How does an antibody grip a surface where tiny side chains leave backbone exposed, greasy residues gather nearby, and acids and bases sit side by side on one helix? That is the problem posed by this site on a putative pterin-4-alpha-carbinolamine dehydratase from Actinomycetota. Our structures and binding effects are computed rather than measured, so they may be mistaken.

Here is the target: MSTLDDDAVASALAGLAWEREGNELVKTVKLKDFAQAMRFVNAVAEAAEAANHHPDISISWNTVRLQLSTHSAGGITQKDLDLARRIDGLG

And here is the starting antibody Fv: VH: EVQLQQSGPVLVKPGASVKISCKASGYIFIFSFMHWVRQSNGKSLEWIGRIDTNNDNTSYKHNFKDKASLTVDKSSSTAYMELHSLTSEDSAVYYCARSANDYWGQGTTLTVSS VL: QAVVTQESALTTSPGETVTLTCRSSTGAITTSNDVNWVQEKPDHLFTGLIAGVTERLPGVPARFSGSLIGDKAALTITGAQTEDEAIYFCALFEGATLVFGGGTKLTVL

Predicted structure:
Amino acid sequence: MSTLDDDAVASALAGLAWEREGNELVKTVKLKDFAQAMRFVNAVAEAAEAANHHPDISISWNTVRLQLSTHSAGGITQKDLDLARRIDGLG
Amino acid sequence: EVQLQQSGPVLVKPGASVKISCKASGYIFIFSFMHWVRQSNGKSLEWIGRIDTNNDNTSYKHNFKDKASLTVDKSSSTAYMELHSLTSEDSAVYYCARSANDYWGQGTTLTVSS
Amino acid sequence: QAVVTQESALTTSPGETVTLTCRSSTGAITTSNDVNWVQEKPDHLFTGLIAGVTERLPGVPARFSGSLIGDKAALTITGAQTEDEAIYFCALFEGATLVFGGGTKLTVL
Repeated sequence: MSTLDDDAVASALAGLAWEREGNELVKTVKLKDFAQAMRFVNAVAEAAEAANHHPDISISWNTVRLQLSTHSAGGITQKDLDLARRIDGLG
Repeated sequence: EVQLQQSGPVLVKPGASVKISCKASGYIFIFSFMHWVRQSNGKSLEWIGRIDTNNDNTSYKHNFKDKASLTVDKSSSTAYMELHSLTSEDSAVYYCARSANDYWGQGTTLTVSS
Repeated sequence: QAVVTQESALTTSPGETVTLTCRSSTGAITTSNDVNWVQEKPDHLFTGLIAGVTERLPGVPARFSGSLIGDKAALTITGAQTEDEAIYFCALFEGATLVFGGGTKLTVL
């Protein structure tokens, strides 16, 4: 699994509701309440298990922060982009 | 199931403005972009722009940046496109589409006629 | 401004494998272009098939697959069915702009 160069990541992010911070893709969502935040987190967990690729997930009351990276590669890979797109499509 | 329900057909005179709505259901509205696309002459598709429904950030195709204004109402899970200074060349079917172009509204026919 | 080119029309038969292609005027298509494939059926019924060049969207039949072939993106239908008769669009990002191809009319006889 090879990391993507900076230009490739920037181009792919044009179609994703995620931002880059260093070697990670980051998405922060503020939901209506804690119940909605947990619903979102559980939907993310299902997509991550299906992809066998998992974000770091932080929850603070109604705010969820997701961080995607491929630790074994030391950066952002196509697996991160694919999961990011799936997460953008969750309901 | 995911559904995008658009407002009905519109007939207007040149120079008018119109606002087309796209009500989303079956998913969490703020998770994705909403794209707007038009189809002229029954075939070609033209991307107008998109809005990030979480933070209201917009991006437009250059030739539409003065023609279209995209907004959202999070409380009603509804995206809007306002079209300005209409001419007969703007007559088309207009669609909303969710991220990845996976789900589309039924289309809104706009007819601009003198 | 980028131009995205598709075959205008293709004809196939039930059970056959058919491949539709998508080419960009600005260069080779890569995974960074985030290619989507969309199906239009009669009465303006649009549905997504493929995203991210290769990712089949939920509910899409397994006979549909996406790939890169040389400099192009491709949609392959393995074992075409009569209900696959439709217009197929590819869409890709060139920078911040989403660009649609002209569409391929697939006829299944």

Numbering runs sequentially along each chain, without a standard antibody scheme. At the outset, the heavy chain meets the target around G15 to A17, K27 to L31, F40 and D88 to G91. The light chain reaches the target's A8, A14 and G15 and the charged helix bearing D82, R85 and R86. We compare each mutant with the incumbent, the best design so far.

We begin with two light-chain swaps, D to R at position 34 in CDR-L1 and V to T at position 53 in CDR-L2. Together they are predicted to improve binding greatly. Light-chain D34 forms a salt bridge with target R85. The arginine instead pairs with target D82, hydrogen-bonds to Q78 and rests against L81, despite lying near the like charge of R85. Neither residue at position 53 holds a steady target contact. That makes position 34 the likelier contributor, but neither swap is tested alone. Both carry forward.

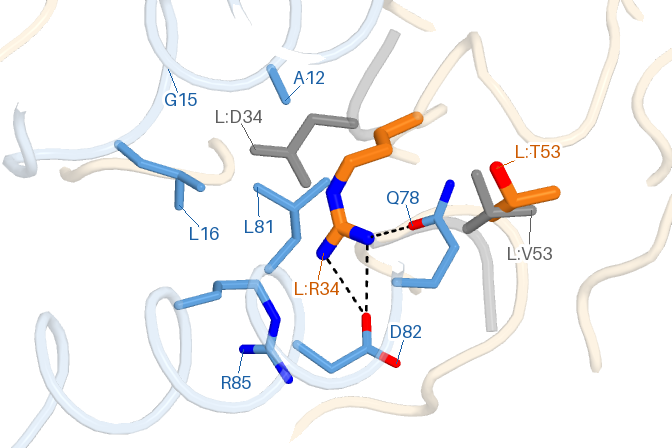
Light-chain D to R at position 34 and V to T at position 53, with old side chains gray, new ones orange, and target residues including Q78, L81, D82 and R85 blue. Throughout, dashed lines are the polar contacts of just the one model drawn; the text counts only contacts that most of the models share.

In heavy-chain CDR-H3, R to G at position 98 is predicted to impair binding severely. The arginine only grazes target G89, and with glycine the antibody cannot be placed reliably. So light a contact hardly explains the loss; perhaps arginine supports the loop's shape, which flexible glycine would loosen.

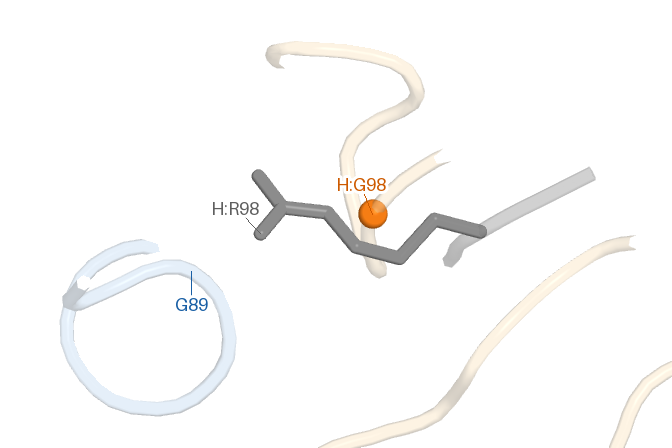
Heavy-chain R to G at position 98, beside target G89.

With G to N at position 95 in light-chain CDR-L3, predicted binding is essentially unchanged. The glycine brushes target S11 and A14, while the asparagine finds no lasting partner, so its amide apparently adds nothing. The incumbent stays.

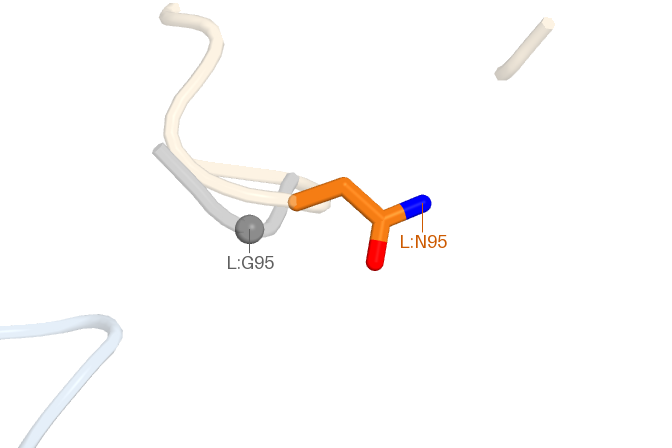
Light-chain G to N at position 95, with no target residue near enough to draw.

In the same loop, F to W at position 93 is predicted to be strongly deleterious. Both rings lie against target A14 and G15. Farther away, heavy-chain I28 loses its backbone hydrogen bond with target L90, and heavy-chain F31 trades packing against target K27 and D88 for L90. The larger ring may shift how the whole antibody sits.

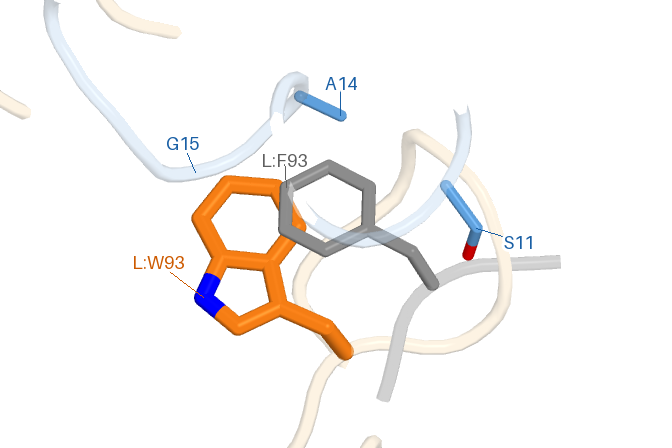
Light-chain F to W at position 93, with target S11, A14 and G15.

Now take L to R at position 57 in light-chain CDR-L2. Predicted binding is sharply reduced. The leucine just reaches target R85, and the mutant has no dependable bound arrangement. Repulsion between the arginines is plausible, though losing the leucine could matter in itself.

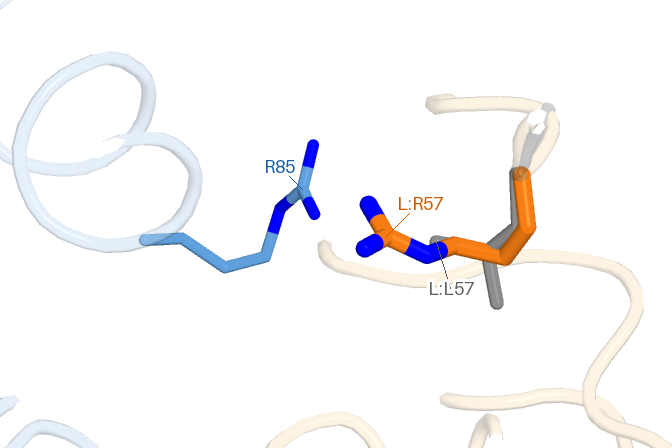
Light-chain L to R at position 57, overlaid on the earlier design's pose near target R85.

Back in heavy-chain CDR-H3, S to M at position 99 is predicted to impair binding greatly. The serine makes glancing contact with target G15, and with methionine the complex is too uncertain to read. My inference is that a long side chain fits poorly here.

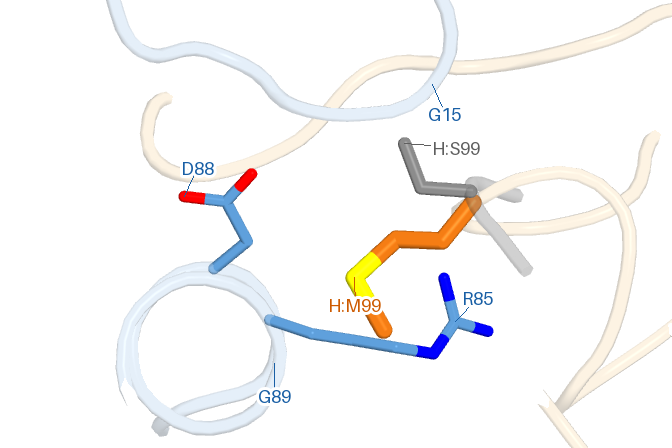
Heavy-chain S to M at position 99, among target G15, R85, D88 and G89.

Our next mutant has light-chain R to Q at position 34, and is predicted to be neutral. Glutamine gives up the arginine's contacts with target Q78, L81 and D82, escapes the like charge of R85, and settles against A12. So the salt bridge to D82 looks dispensable. The earlier gain may owe more to removing aspartate, or to the accompanying threonine. The incumbent keeps its arginine.

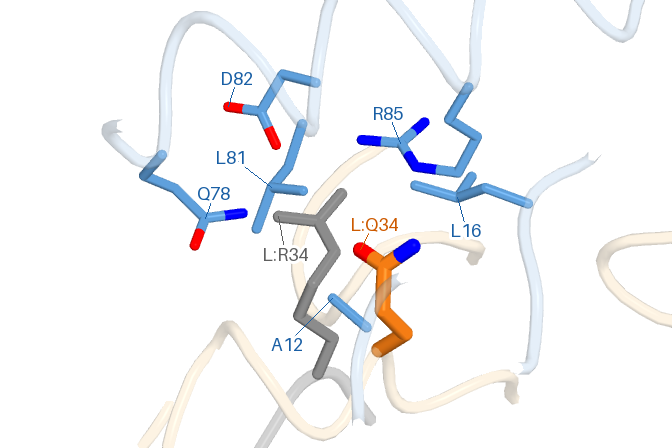
Light-chain R to Q at position 34, with target A12, Q78, L81, D82 and R85.

In heavy-chain CDR-H1, F to L at position 33 is predicted to be highly beneficial. The phenylalanine covers target A14 through A17; leucine keeps G15, L16 and A17 but releases A14. Heavy-chain R50 now hydrogen-bonds to that alanine's backbone, while light-chain F93 and G95 engage target S11. A smaller hydrophobe may let neighboring loops settle closer to this stretch. This mutant becomes the incumbent.

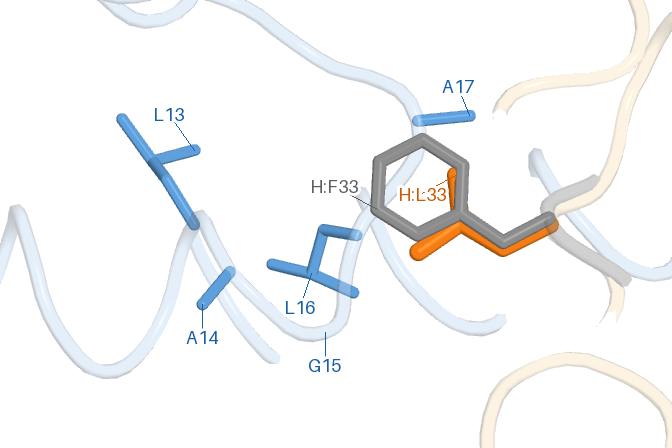
Heavy-chain F to L at position 33, against target L13 through A17.

Nearby in the heavy chain, F to L at position 31 is predicted to improve binding. Both residues hydrogen-bond through their backbone to target K27 and contact V29, F40 and D88. Leucine loses the target's L31 but adds packing against its K27 and L90, and heavy-chain R98 gains a hydrogen bond to the backbone of target G89. The branched side chain seems to suit this largely hydrophobic patch better than a flat ring. We carry it forward.

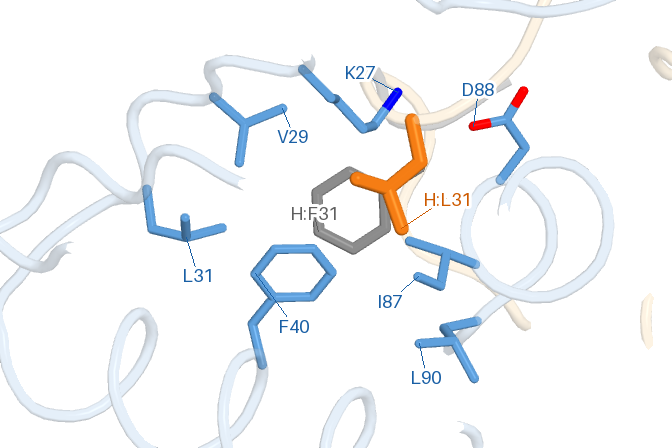
Heavy-chain F to L at position 31, with target K27, V29, L31, F40, D88 and L90.

With heavy-chain S to K at position 99, predicted binding is greatly reduced. Serine only skims target G15 and D88, whereas lysine lies against D88 and G89 and hydrogen-bonds to the backbone of R85. But look elsewhere: heavy-chain R50 and A100 lose their holds on target A14 and R85, and light-chain T31 loses its hydrogen bond to target Q78. As with methionine, length may be the trouble, with local contacts coming at the expense of the wider fit.

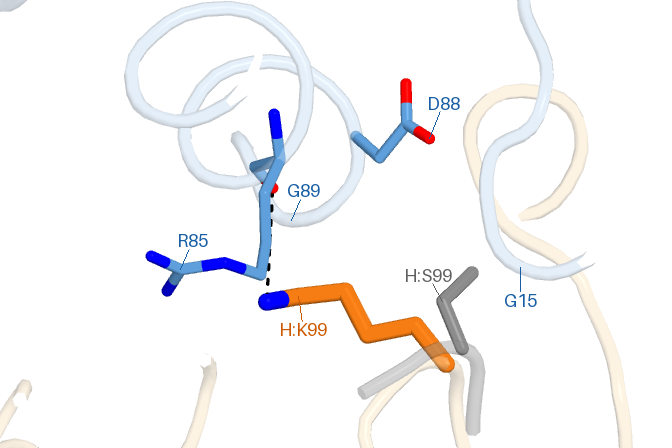
Heavy-chain S to K at position 99, among target G15, R85, D88 and G89.

In light-chain CDR-L1, S to A at position 32 is predicted to be neutral. Either residue sits at the fringe of target L4, A8 and Q78, so the hydroxyl appears unnecessary. Hydrogen bonds elsewhere to target A14 and S11 disappear without evident cost. Serine stays.

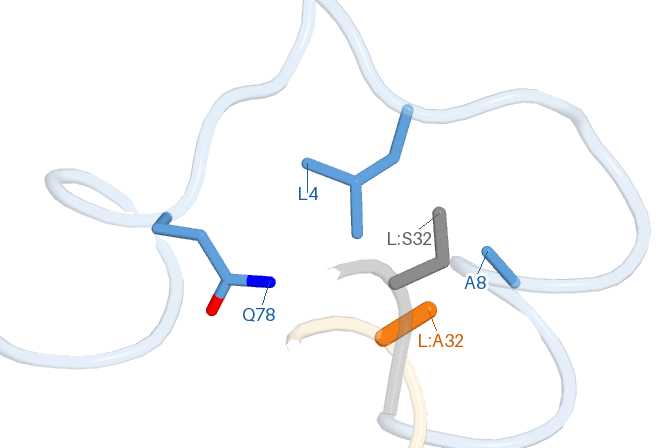
Light-chain S to A at position 32, near target L4, A8 and Q78.

Light-chain F to N at position 93 leaves predicted binding about unchanged. The ring's packing against target A14 and G15 gives way to contact with S11 and a hydrogen bond to its backbone, while light-chain G95 loses its own bond to that serine. It looks like an even trade, and the incumbent retains phenylalanine.

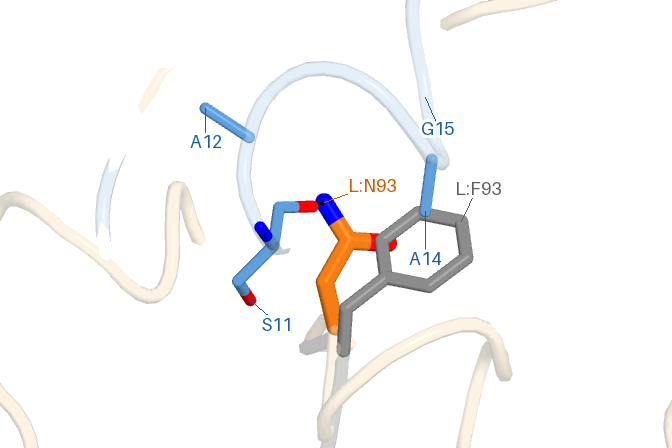
Light-chain F to N at position 93, with target S11, A12, A14 and G15.

Heavy-chain S to T at position 99 is predicted to be neutral. Threonine keeps serine's faint contacts with target G15 and D88 and also brushes L16 and R85. There seems to be room for an extra methyl group but no reward for it, so we keep serine.

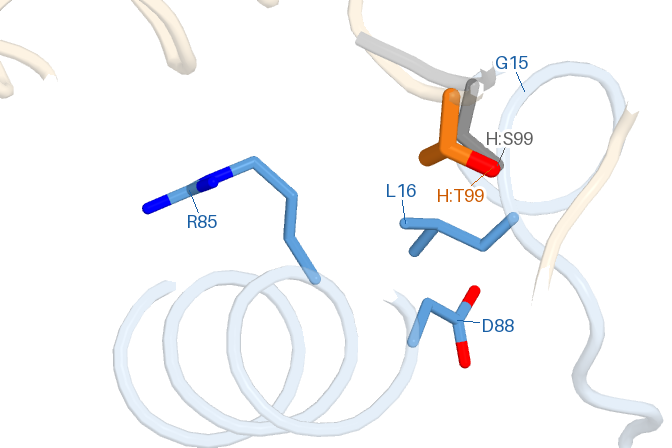
Heavy-chain S to T at position 99, with target G15, L16, R85 and D88.

Another mutant combines Y to I at position 27 in heavy-chain CDR-H1 with light-chain F to N at position 93. The pair is predicted to impair binding. The tyrosine lightly touches target G89, L90 and G91, and isoleucine no longer reaches G89. The asparagine hydrogen-bonds with target S11 and contacts A14. Since the light-chain swap alone is neutral, suspicion falls on replacing tyrosine, or on the combination.

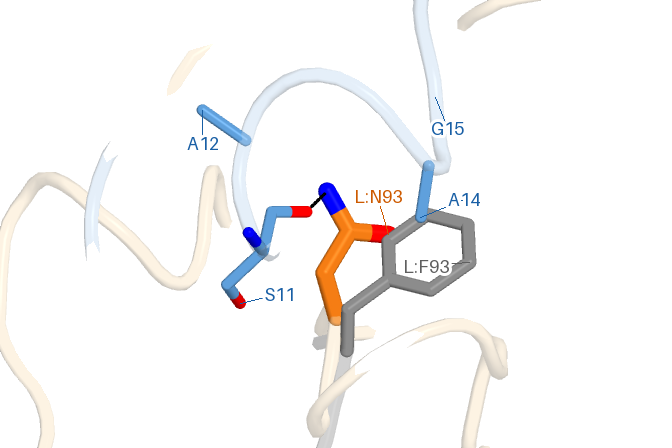
Light-chain F to N at position 93 in the double mutant, with target S11, A12, A14 and G15.

For light-chain L to Q at position 57, predicted binding is reduced. Both side chains merely graze target R85, and light-chain E55 even gains packing there, so the contacts do not explain the result. Because glutamine is uncharged, repulsion alone cannot account for this position's preference for leucine.

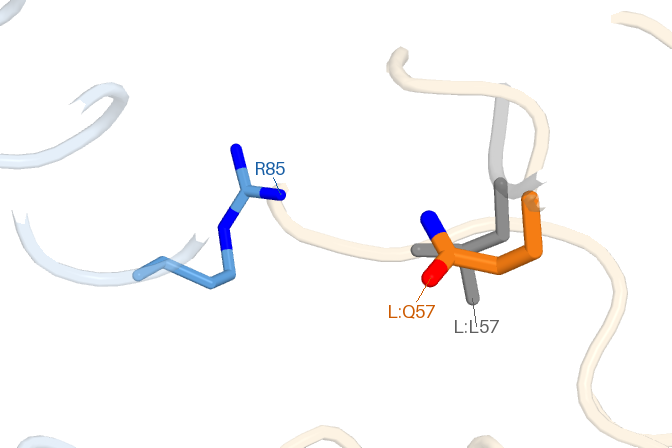
Light-chain L to Q at position 57, beside target R85.

Pairing heavy-chain L to P at position 31 with light-chain L to Q at position 57 is predicted to be severely deleterious. The incumbent's heavy-chain L31 nestles among target V29, F40 and L90 and bonds to K27; the mutant yields no trustworthy placement. Glutamine already carries a cost, and proline probably adds to it, since it constrains the backbone and lacks an amide hydrogen.

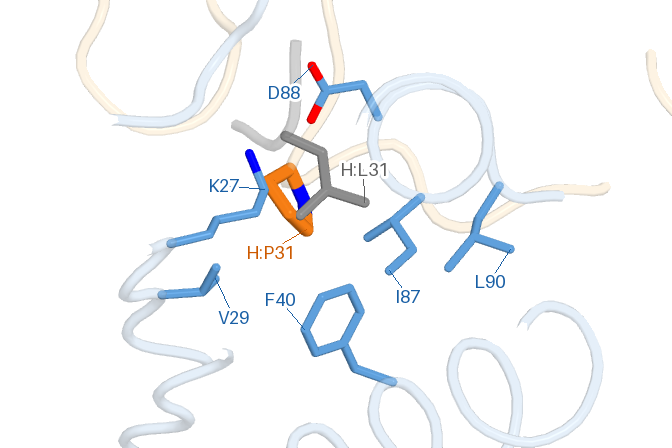
Heavy-chain L to P at position 31, with target K27, V29, F40, D88 and L90.

The best design overall therefore carries light-chain R34 and T53 with heavy-chain L31 and L33. Its interface is modelled with confidence, and its predicted binding is greatly improved over the start.

Here is its sequence: VH: EVQLQQSGPVLVKPGASVKISCKASGYIFILSLMHWVRQSNGKSLEWIGRIDTNNDNTSYKHNFKDKASLTVDKSSSTAYMELHSLTSEDSAVYYCARSANDYWGQGTTLTVSS VL: QAVVTQESALTTSPGETVTLTCRSSTGAITTSNRVNWVQEKPDHLFTGLIAGTTERLPGVPARFSGSLIGDKAALTITGAQTEDEAIYFCALFEGATLVFGGGTKLTVL

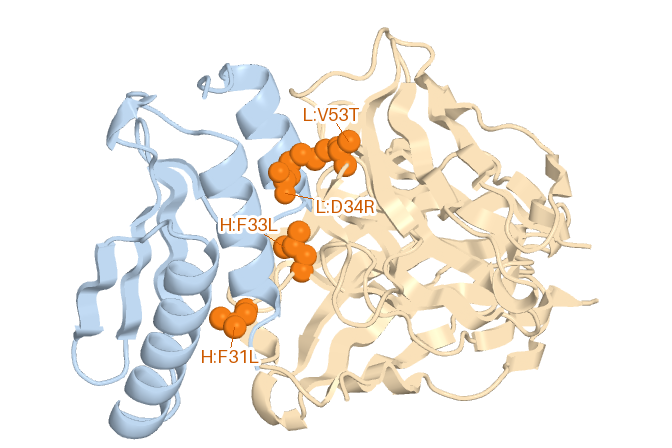
The whole final complex, with the target pale blue, the antibody pale orange, and side chains that differ from the start as orange spheres.

So what does this target want? The predictions favor leucine over phenylalanine at heavy-chain positions 31 and 33, the first against target V29, F40 and L90, the second across G15 to A17. Around them, heavy-chain I28, R50, N54 and R98 hydrogen-bond to the target's backbone. At the charged helix, light-chain E55 pairs with target R85 and R86. Arginine and glutamine serve about equally at light-chain position 34, both in the company of T53.

The predictions also favor a small residue, serine or threonine, at heavy-chain position 99, and phenylalanine or asparagine rather than tryptophan at light-chain position 93. They argue against long side chains at heavy-chain 99, glycine at 98 and probably proline at 31. And they favor keeping light-chain L57 and, less certainly, heavy-chain Y27, however little those residues appear to touch.